User: The target is PqqA binding protein, and the binder is a nanobody.

Target sequence: MAGPRHISVSEASRPVLPRHAKLKYDETREVWVILAPERVLAPDEIAVEVLQLCNGERSVGDVSDQLAAKYAAPREAILTDVIAMLQDLADKGFLTEAREKTS

Starting nanobody: EVQLVESGGGVVQPGRSLRLSCAASGFLISLYSMHWVRQAPGKGLEWIGNIDVRGNTNYNPSLKSLVTISRDDSTNTLYLQMNSLRAEDTAIYYCARQRLGFYSMDFDYWGKGTLVTVSS

In silico complex, binder last:
């Protein structure tokens, strides 16, 4: 029996939030949240940036390259932490792999 | 490799001030919420405060008037300024990195700590 839907996140993965989860700004609390039918997750500021870049077209490597350049940070350190964060999210059922592009 | 190394501890007289340093390597501290936590002899961990990615600080209300957290991004170093030290401030002081993600008190790396002894 398959457990909660999850993927193994790697540098080549092109992750996206599944259809039932949405990244939204909570105006009342002035924070970003991930809304799903039975729970709310509160990403930190950098996690929000990661998720905003995870549009189903960028690989985790692409996301990490962009963040490392933006912050002048060591790419491998960013990649390691981004993978760990995304894997945790995937294990919770809030991340899926985008299908191949038709373009 | 991620490392956090605290320094600046030692024996200090009551009423004096002390600044602790936490040198970080293997990551940029400006991209993480960084925290100070202490543990007095025989007691549990006590959160002191943090500095977040935007540079905002939050403090344990019981310590707010006595401590200041800052960081120097150019040297990748976190600081804890403590004023008006008291005997109850005797503790091992740790810096900790908040894990990237979703939990504000989920620390993935800790320093070894630096001992502060306030002798009365």
């Amino acid at each position: 029996m398959a457990g909660p839907r999850h993927i193994s996140v790697s540098e080549a993965s092109r992750p996206v939030l599944p259809r039932h989860a949405k990244l939204k700004y909570d105006e009342t609390r002035e924070v970003w949240v991930i809304l799903a039918p039975e729970r709310v997750l509160a990403p930190d500021e950098i996690a929000v940036e990661v998720l905003q870049l995870c549009n189903g077209e960028r690989s985790v490597g692409d996301v990490s390259d962009q963040l490392a350049a933006k912050y002048a940070a060591p790419r491998e350190a960013i990649l390691t932490d981004v993978i760990a964060m995304l894997q945790d999210l995937a294990d919770k059922g809030f991340l899926t792999e985008a299908r191949e592009k038709t373009s | 490799e991620v490392q956090l190394v605290e320094s600046g501890g030692g024996v200090v007289q009551p009423g004096r001030s002390l600044r602790l340093s936490c040198a970080a390597s293997g990551f940029l501290i400006s991209l993480y919420s960084m925290h100070w936590v202490r543990q007095a002899p025989g007691k549990g961990l006590e959160w002191i405060g943090n500095i977040d990615v935007r540079g905002n600080t939050n403090y344990n209300p019981s310590l707010k008037s006595l401590v200041t957290i800052s960081r120097d991004d150019s040297t990748n170093t976190l600081y804890l300024q403590m004023n008006s030290l008291r005997a109850e401030d005797t503790a091992i002081y740790y810096c900790a990195r908040q894990r990237l993600g979703f939990y504000s008190m989920d620390f993935d790396y800790w320093g070894k700590g630096t001992l502060v002894t306030v002798s009365s």

What is the site like?

Advisor: It is mostly helical, with a bit of strand and some loops. The target offers nonpolar side chains such as I46, V82, M85 and L89, alongside the charged D44, E45, D81 and K92. All structures and binding outcomes here are computed predictions, not measurements. Numbering runs sequentially along each chain and follows no antibody scheme. Each step is compared with the working design, the best one so far.

User: The first swap is G101K, in the nanobody's CDR3 loop. The glycine's backbone hydrogen-bonds to target D44. What happens?

Advisor: Lysine is expected to reduce affinity, so G101 stays. The variant has no reliable predicted pose, but a side chain may hinder the backbone's close approach to D44.

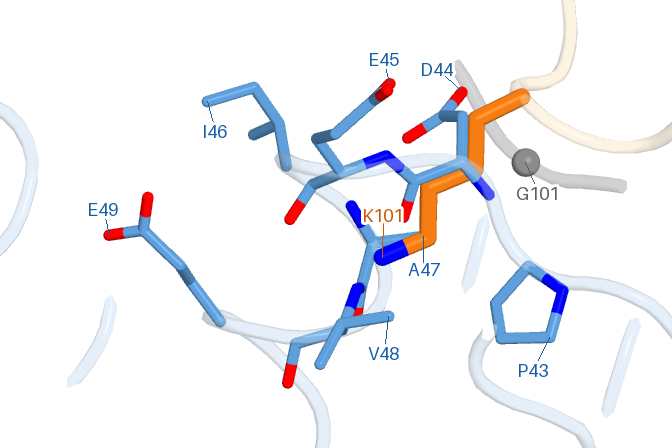
G101K laid onto the earlier design's pose near target D44 and E45, with the old side chain gray, the new one orange and target residues blue. Only one of the repeated predictions is pictured each time, with dashes for its possible hydrogen bonds; the description keeps to bonds found in a majority of the models.

User: Next door, F102 rests against target I34, A42, P43 and L89. What about F102Y?

Advisor: Predicted affinity is about the same, and the swap is not kept. Tyrosine lies against target L41, A42, L89 and K92 and hydrogen-bonds to D88 and K92. Binder R54 also gains a salt bridge to target E45, and binder Y103 a backbone bond to target A42. The cost of stripping water from these polar groups may cancel their benefit.

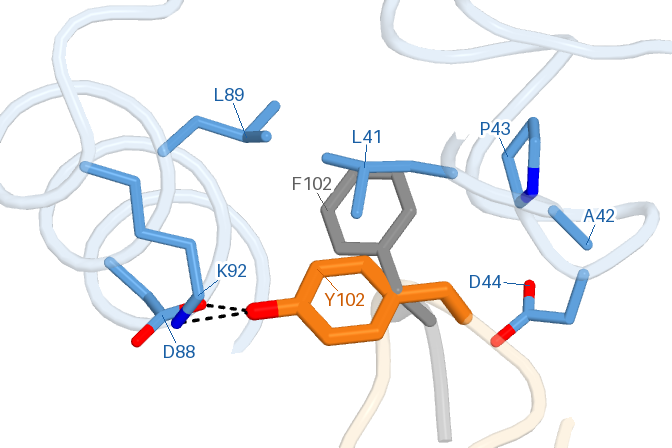
F102Y beside target L41, D88, L89 and K92.

User: L100, also in CDR3, sits among target I46, D81, V82 and M85. How does L100M fare?

Advisor: It is expected to leave affinity essentially unchanged, so leucine remains. Methionine touches the same residues, and the bridge from binder R54 to target E45 appears again. A flexible nonpolar chain of similar size can probably fill the same space.

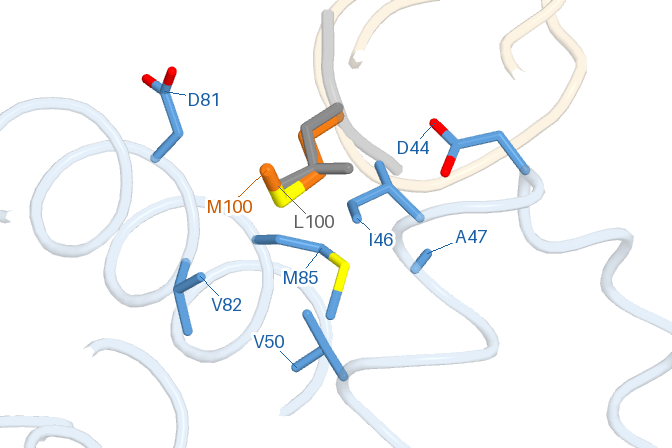
L100M among target I46, D81, V82 and M85.

User: R97 in CDR3 forms a salt bridge with target D81. What does R97E do?

Advisor: The expected effect is reduced affinity, and arginine is retained. The variant cannot be placed with confidence. Reversing the charge likely turns attraction into repulsion, especially with binder D108 already near D81.

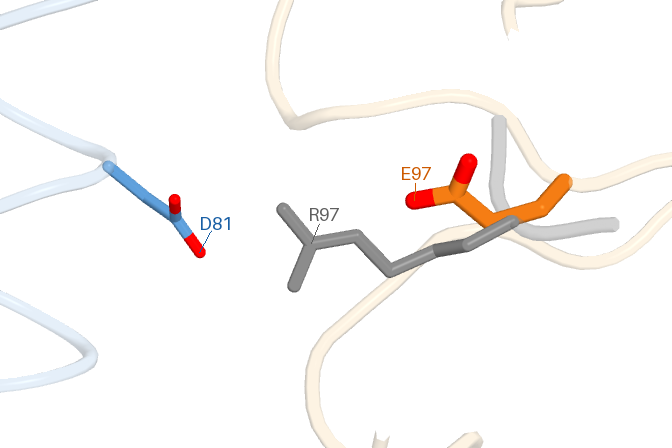
R97E with target D81.

User: Y103 in CDR3 leans on target K92. What follows from Y103N?

Advisor: This swap is expected to enhance affinity, and it enters the working design. Asparagine contacts target D44 instead, while target E45 gains a contact with binder V53 and a salt bridge with binder R54. A small polar residue may settle more easily beside the target's loop. The bridge alone is an unlikely explanation, since it appeared in earlier steps without a gain.

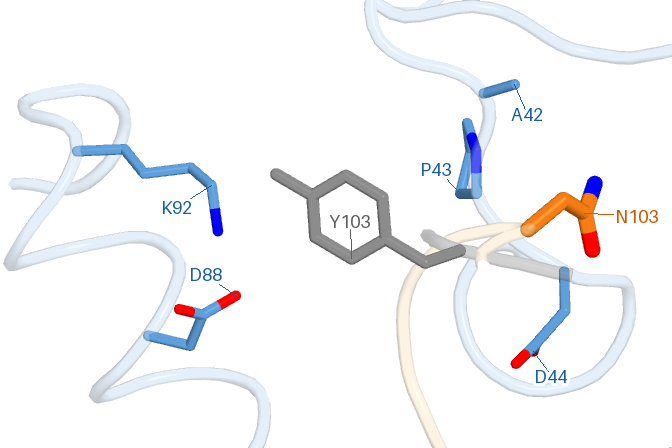
Y103N near target A42, P43, D44 and K92.

User: Binder L100 now touches target A47 as well as I46, D81, V82 and M85. And L100Y?

Advisor: A large reduction in affinity is expected, so the working design stands. No dependable pose emerges. The rigid ring may be too bulky here, and its hydroxyl would face mostly nonpolar neighbours.

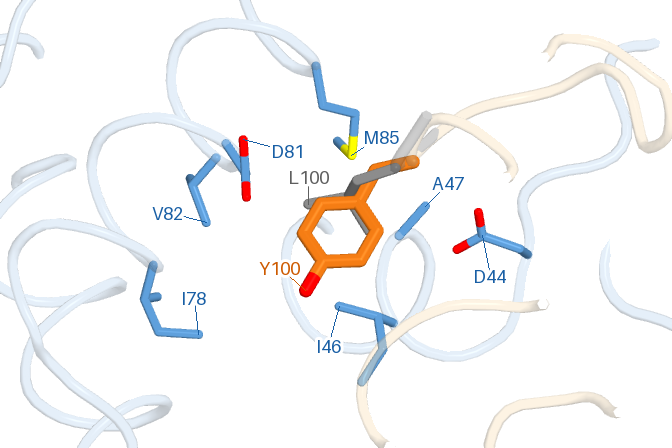
L100Y among target I46, I78, V82 and M85.

User: What about L100V, with leucine starting from those same contacts?

Advisor: Valine is also expected to reduce affinity sharply and is dropped. Its placement is uncertain, but being shorter and branched near the backbone, it probably cannot reach as far as leucine. Nonpolar character alone seems insufficient.

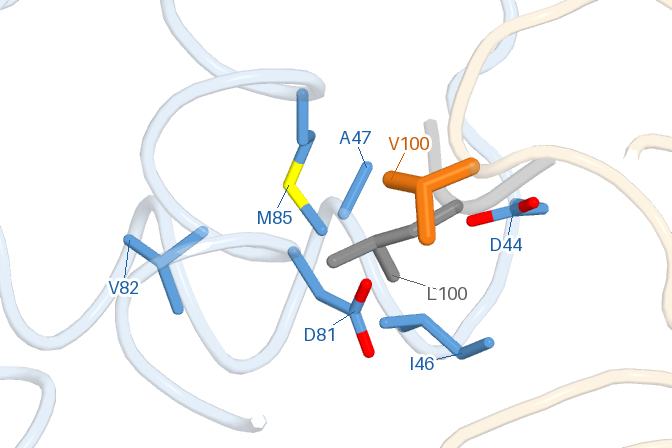
L100V among target I46, A47, V82 and M85.

User: In CDR2, V53 lies against target E45. How does V53I compare?

Advisor: It is expected to reduce affinity, so valine stays. Isoleucine touches both E45 and I46 on the target, so the contacts do not explain the loss. Touching more of the target need not mean a better fit.

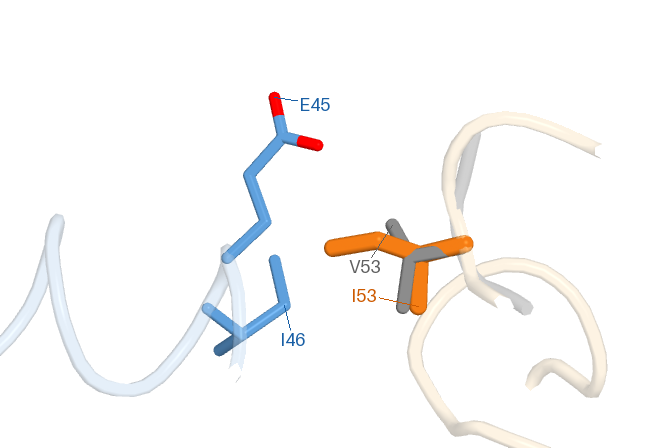
V53I beside target E45 and I46.

User: Back at binder L100, amid target I46, A47, D81, V82 and M85, what does L100F give?

Advisor: Affinity is expected to fall steeply, and leucine is kept. Phenylalanine holds most of those contacts but loses A47, while binder F102 picks up target L51. The flat ring may fit poorly and shift the loop around it.

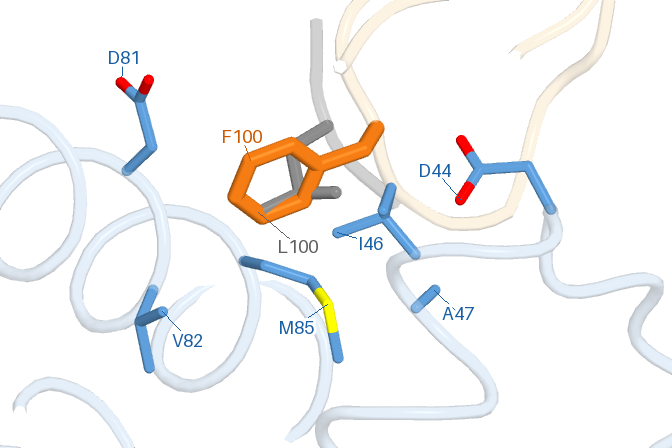
L100F among target I46, A47, V82 and M85.

User: The next step is R97G, at the arginine paired with target D81. What is predicted?

Advisor: Glycine is expected to reduce affinity greatly, so R97 remains. There is no trustworthy pose to inspect. Since both removing and reversing the charge do harm, the salt bridge itself probably matters, and glycine may also loosen CDR3.

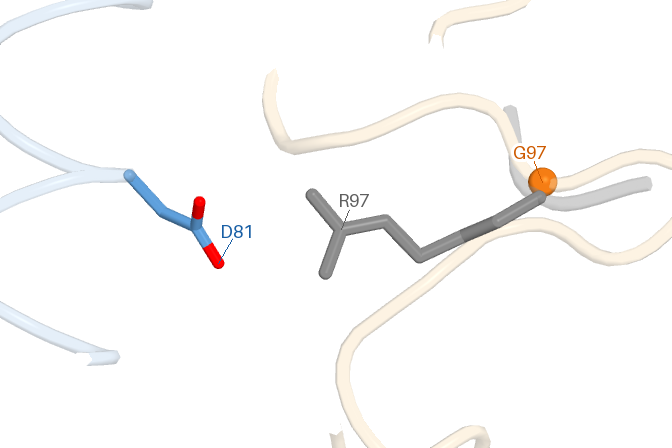
R97G with target D81.

User: And G101W, where the binder's backbone bonds to target D44?

Advisor: Much lower affinity is expected, and the swap is set aside. The prediction settles on no clear arrangement. Tryptophan plausibly finds no room where the two backbones meet.

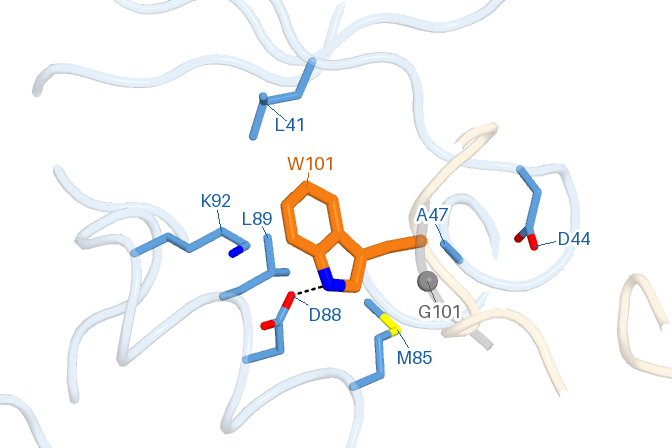
G101W near target L41, D44, M85 and L89.

User: How about G101Y, at that same contact with target D44?

Advisor: Tyrosine too is expected to reduce affinity greatly, leaving glycine in place. Again the pose is unresolved. Together with lysine and tryptophan, this suggests that the position needs glycine's small size or its backbone freedom, though small replacements are untested.

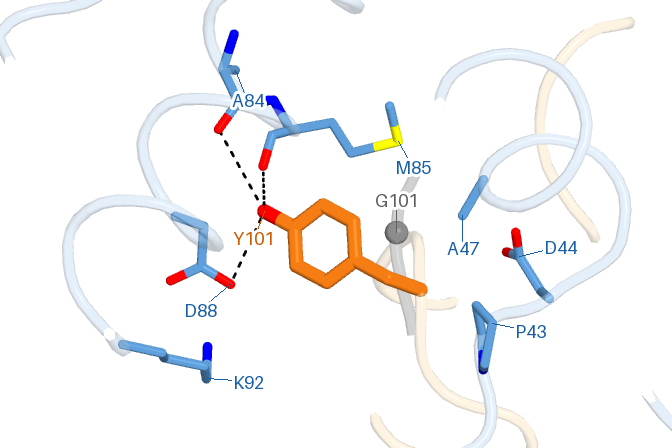
G101Y near target P43, D44, M85 and D88.

User: In CDR1, Y32 presses against target D81 and hydrogen-bonds to it. What comes of Y32H?

Advisor: Histidine is expected to enhance affinity, and it joins N103 in the working design. It keeps the hydrogen bond without the packing. Binder V53 loses touch with target E45, and binder F102 with target A42. These contacts do not account for the gain, though a smaller polar ring might sit more comfortably where binder R97 also meets D81.

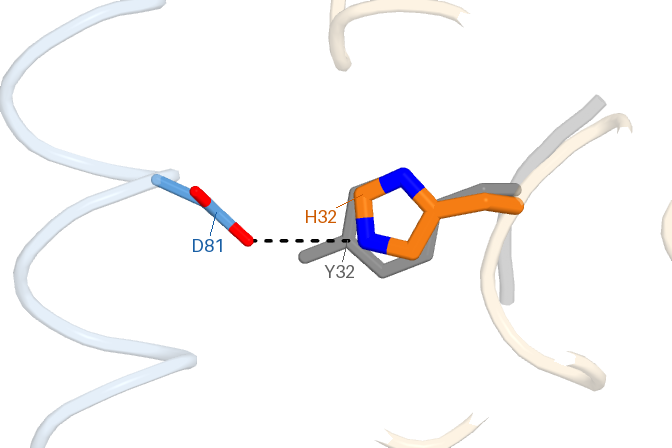
Y32H with target D81.

User: R54 in CDR2 lies along target E45 and forms a salt bridge with it. What about R54H?

Advisor: Reduced affinity is expected, so arginine stays. Histidine still touches E45 and hydrogen-bonds to it, but the salt bridge is gone, as is the contact of binder V53 with target I46. A shorter, mostly neutral side chain is probably a poorer partner for glutamate.

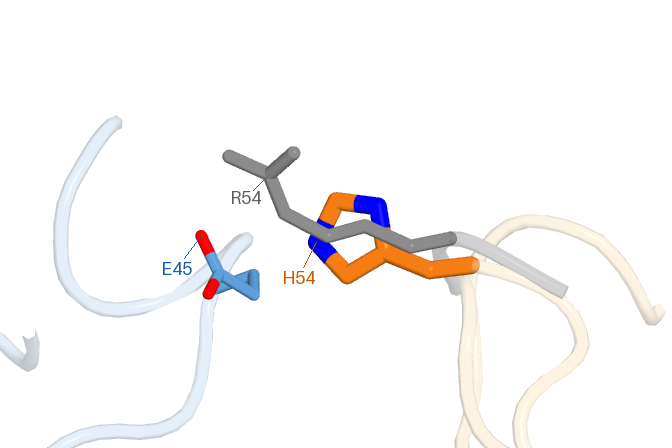
R54H with target E45.

User: Binder F102 currently contacts target I34, P43, L51, M85 and L89. How does F102L do?

Advisor: It is expected to enhance affinity and is carried forward. Leucine nestles against target L41, P43, L89 and K92. Its neighbour N103 gains a backbone-to-backbone hydrogen bond with target A42, a hydrogen bond to the backbone of P43 and a contact with D44. The smaller nonpolar side chain likely lets CDR3 lie closer along the target's loop.

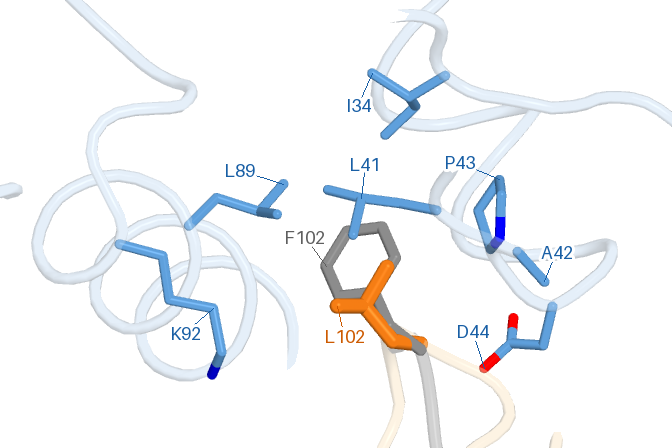
F102L among target L41, P43, L89 and K92.

User: With L102 in place, binder L100 still meets target I46, A47, D81, V82 and M85. What does L100F do in this setting?

Advisor: Once more it is expected to reduce affinity severely, and it is not kept. The ring touches I46, D81 and M85 but misses A47 and V82. The repeated loss points to a shape mismatch at position 100 itself.

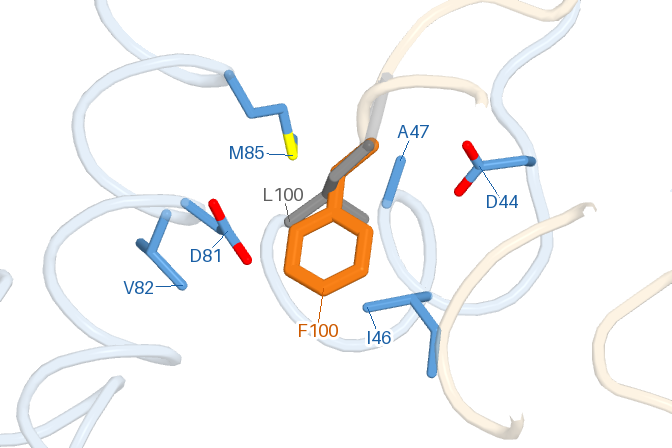
L100F beside target I46, A47, D81, V82 and M85.

User: Which design is best overall?

Advisor: The one carrying Y32H, F102L and Y103N. Its predicted affinity is far better than that of the start, and its interface is modelled with confidence.

Final nanobody: EVQLVESGGGVVQPGRSLRLSCAASGFLISLHSMHWVRQAPGKGLEWIGNIDVRGNTNYNPSLKSLVTISRDDSTNTLYLQMNSLRAEDTAIYYCARQRLGLNSMDFDYWGKGTLVTVSS

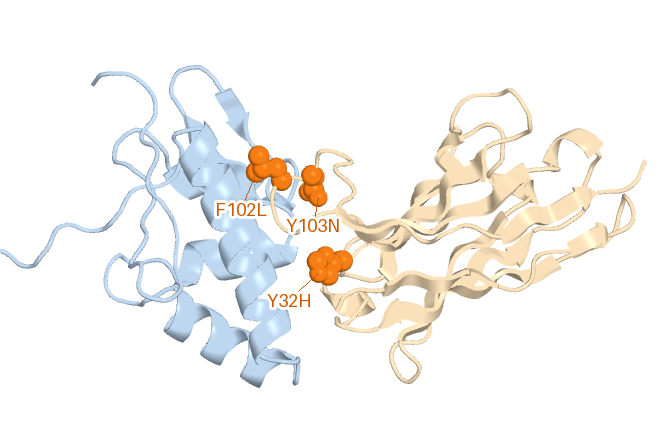
The whole final complex, with the target pale blue, the binder pale orange and the side chains that differ from the start as orange spheres.

User: What does this target want from a binder?

Advisor: The predictions favor a closely fitted CDR3. At binder position 100 they favor leucine against target I46, A47, V82 and M85, with methionine about as good. Glycine at 101 lets the backbone bond to target D44. Leucine at 102 covers target L41, P43 and L89, and asparagine at 103 bonds to the backbone of the target's loop.

Around that core, they favor partners for the target's acids: binder R97 and H32 for D81, and binder R54 for E45. Valine is preferred to isoleucine at binder position 53.

The swaps to avoid, by these predictions, are aromatic rings or valine at 100, large side chains at 101, and those that remove the positive charge at 97 or 54.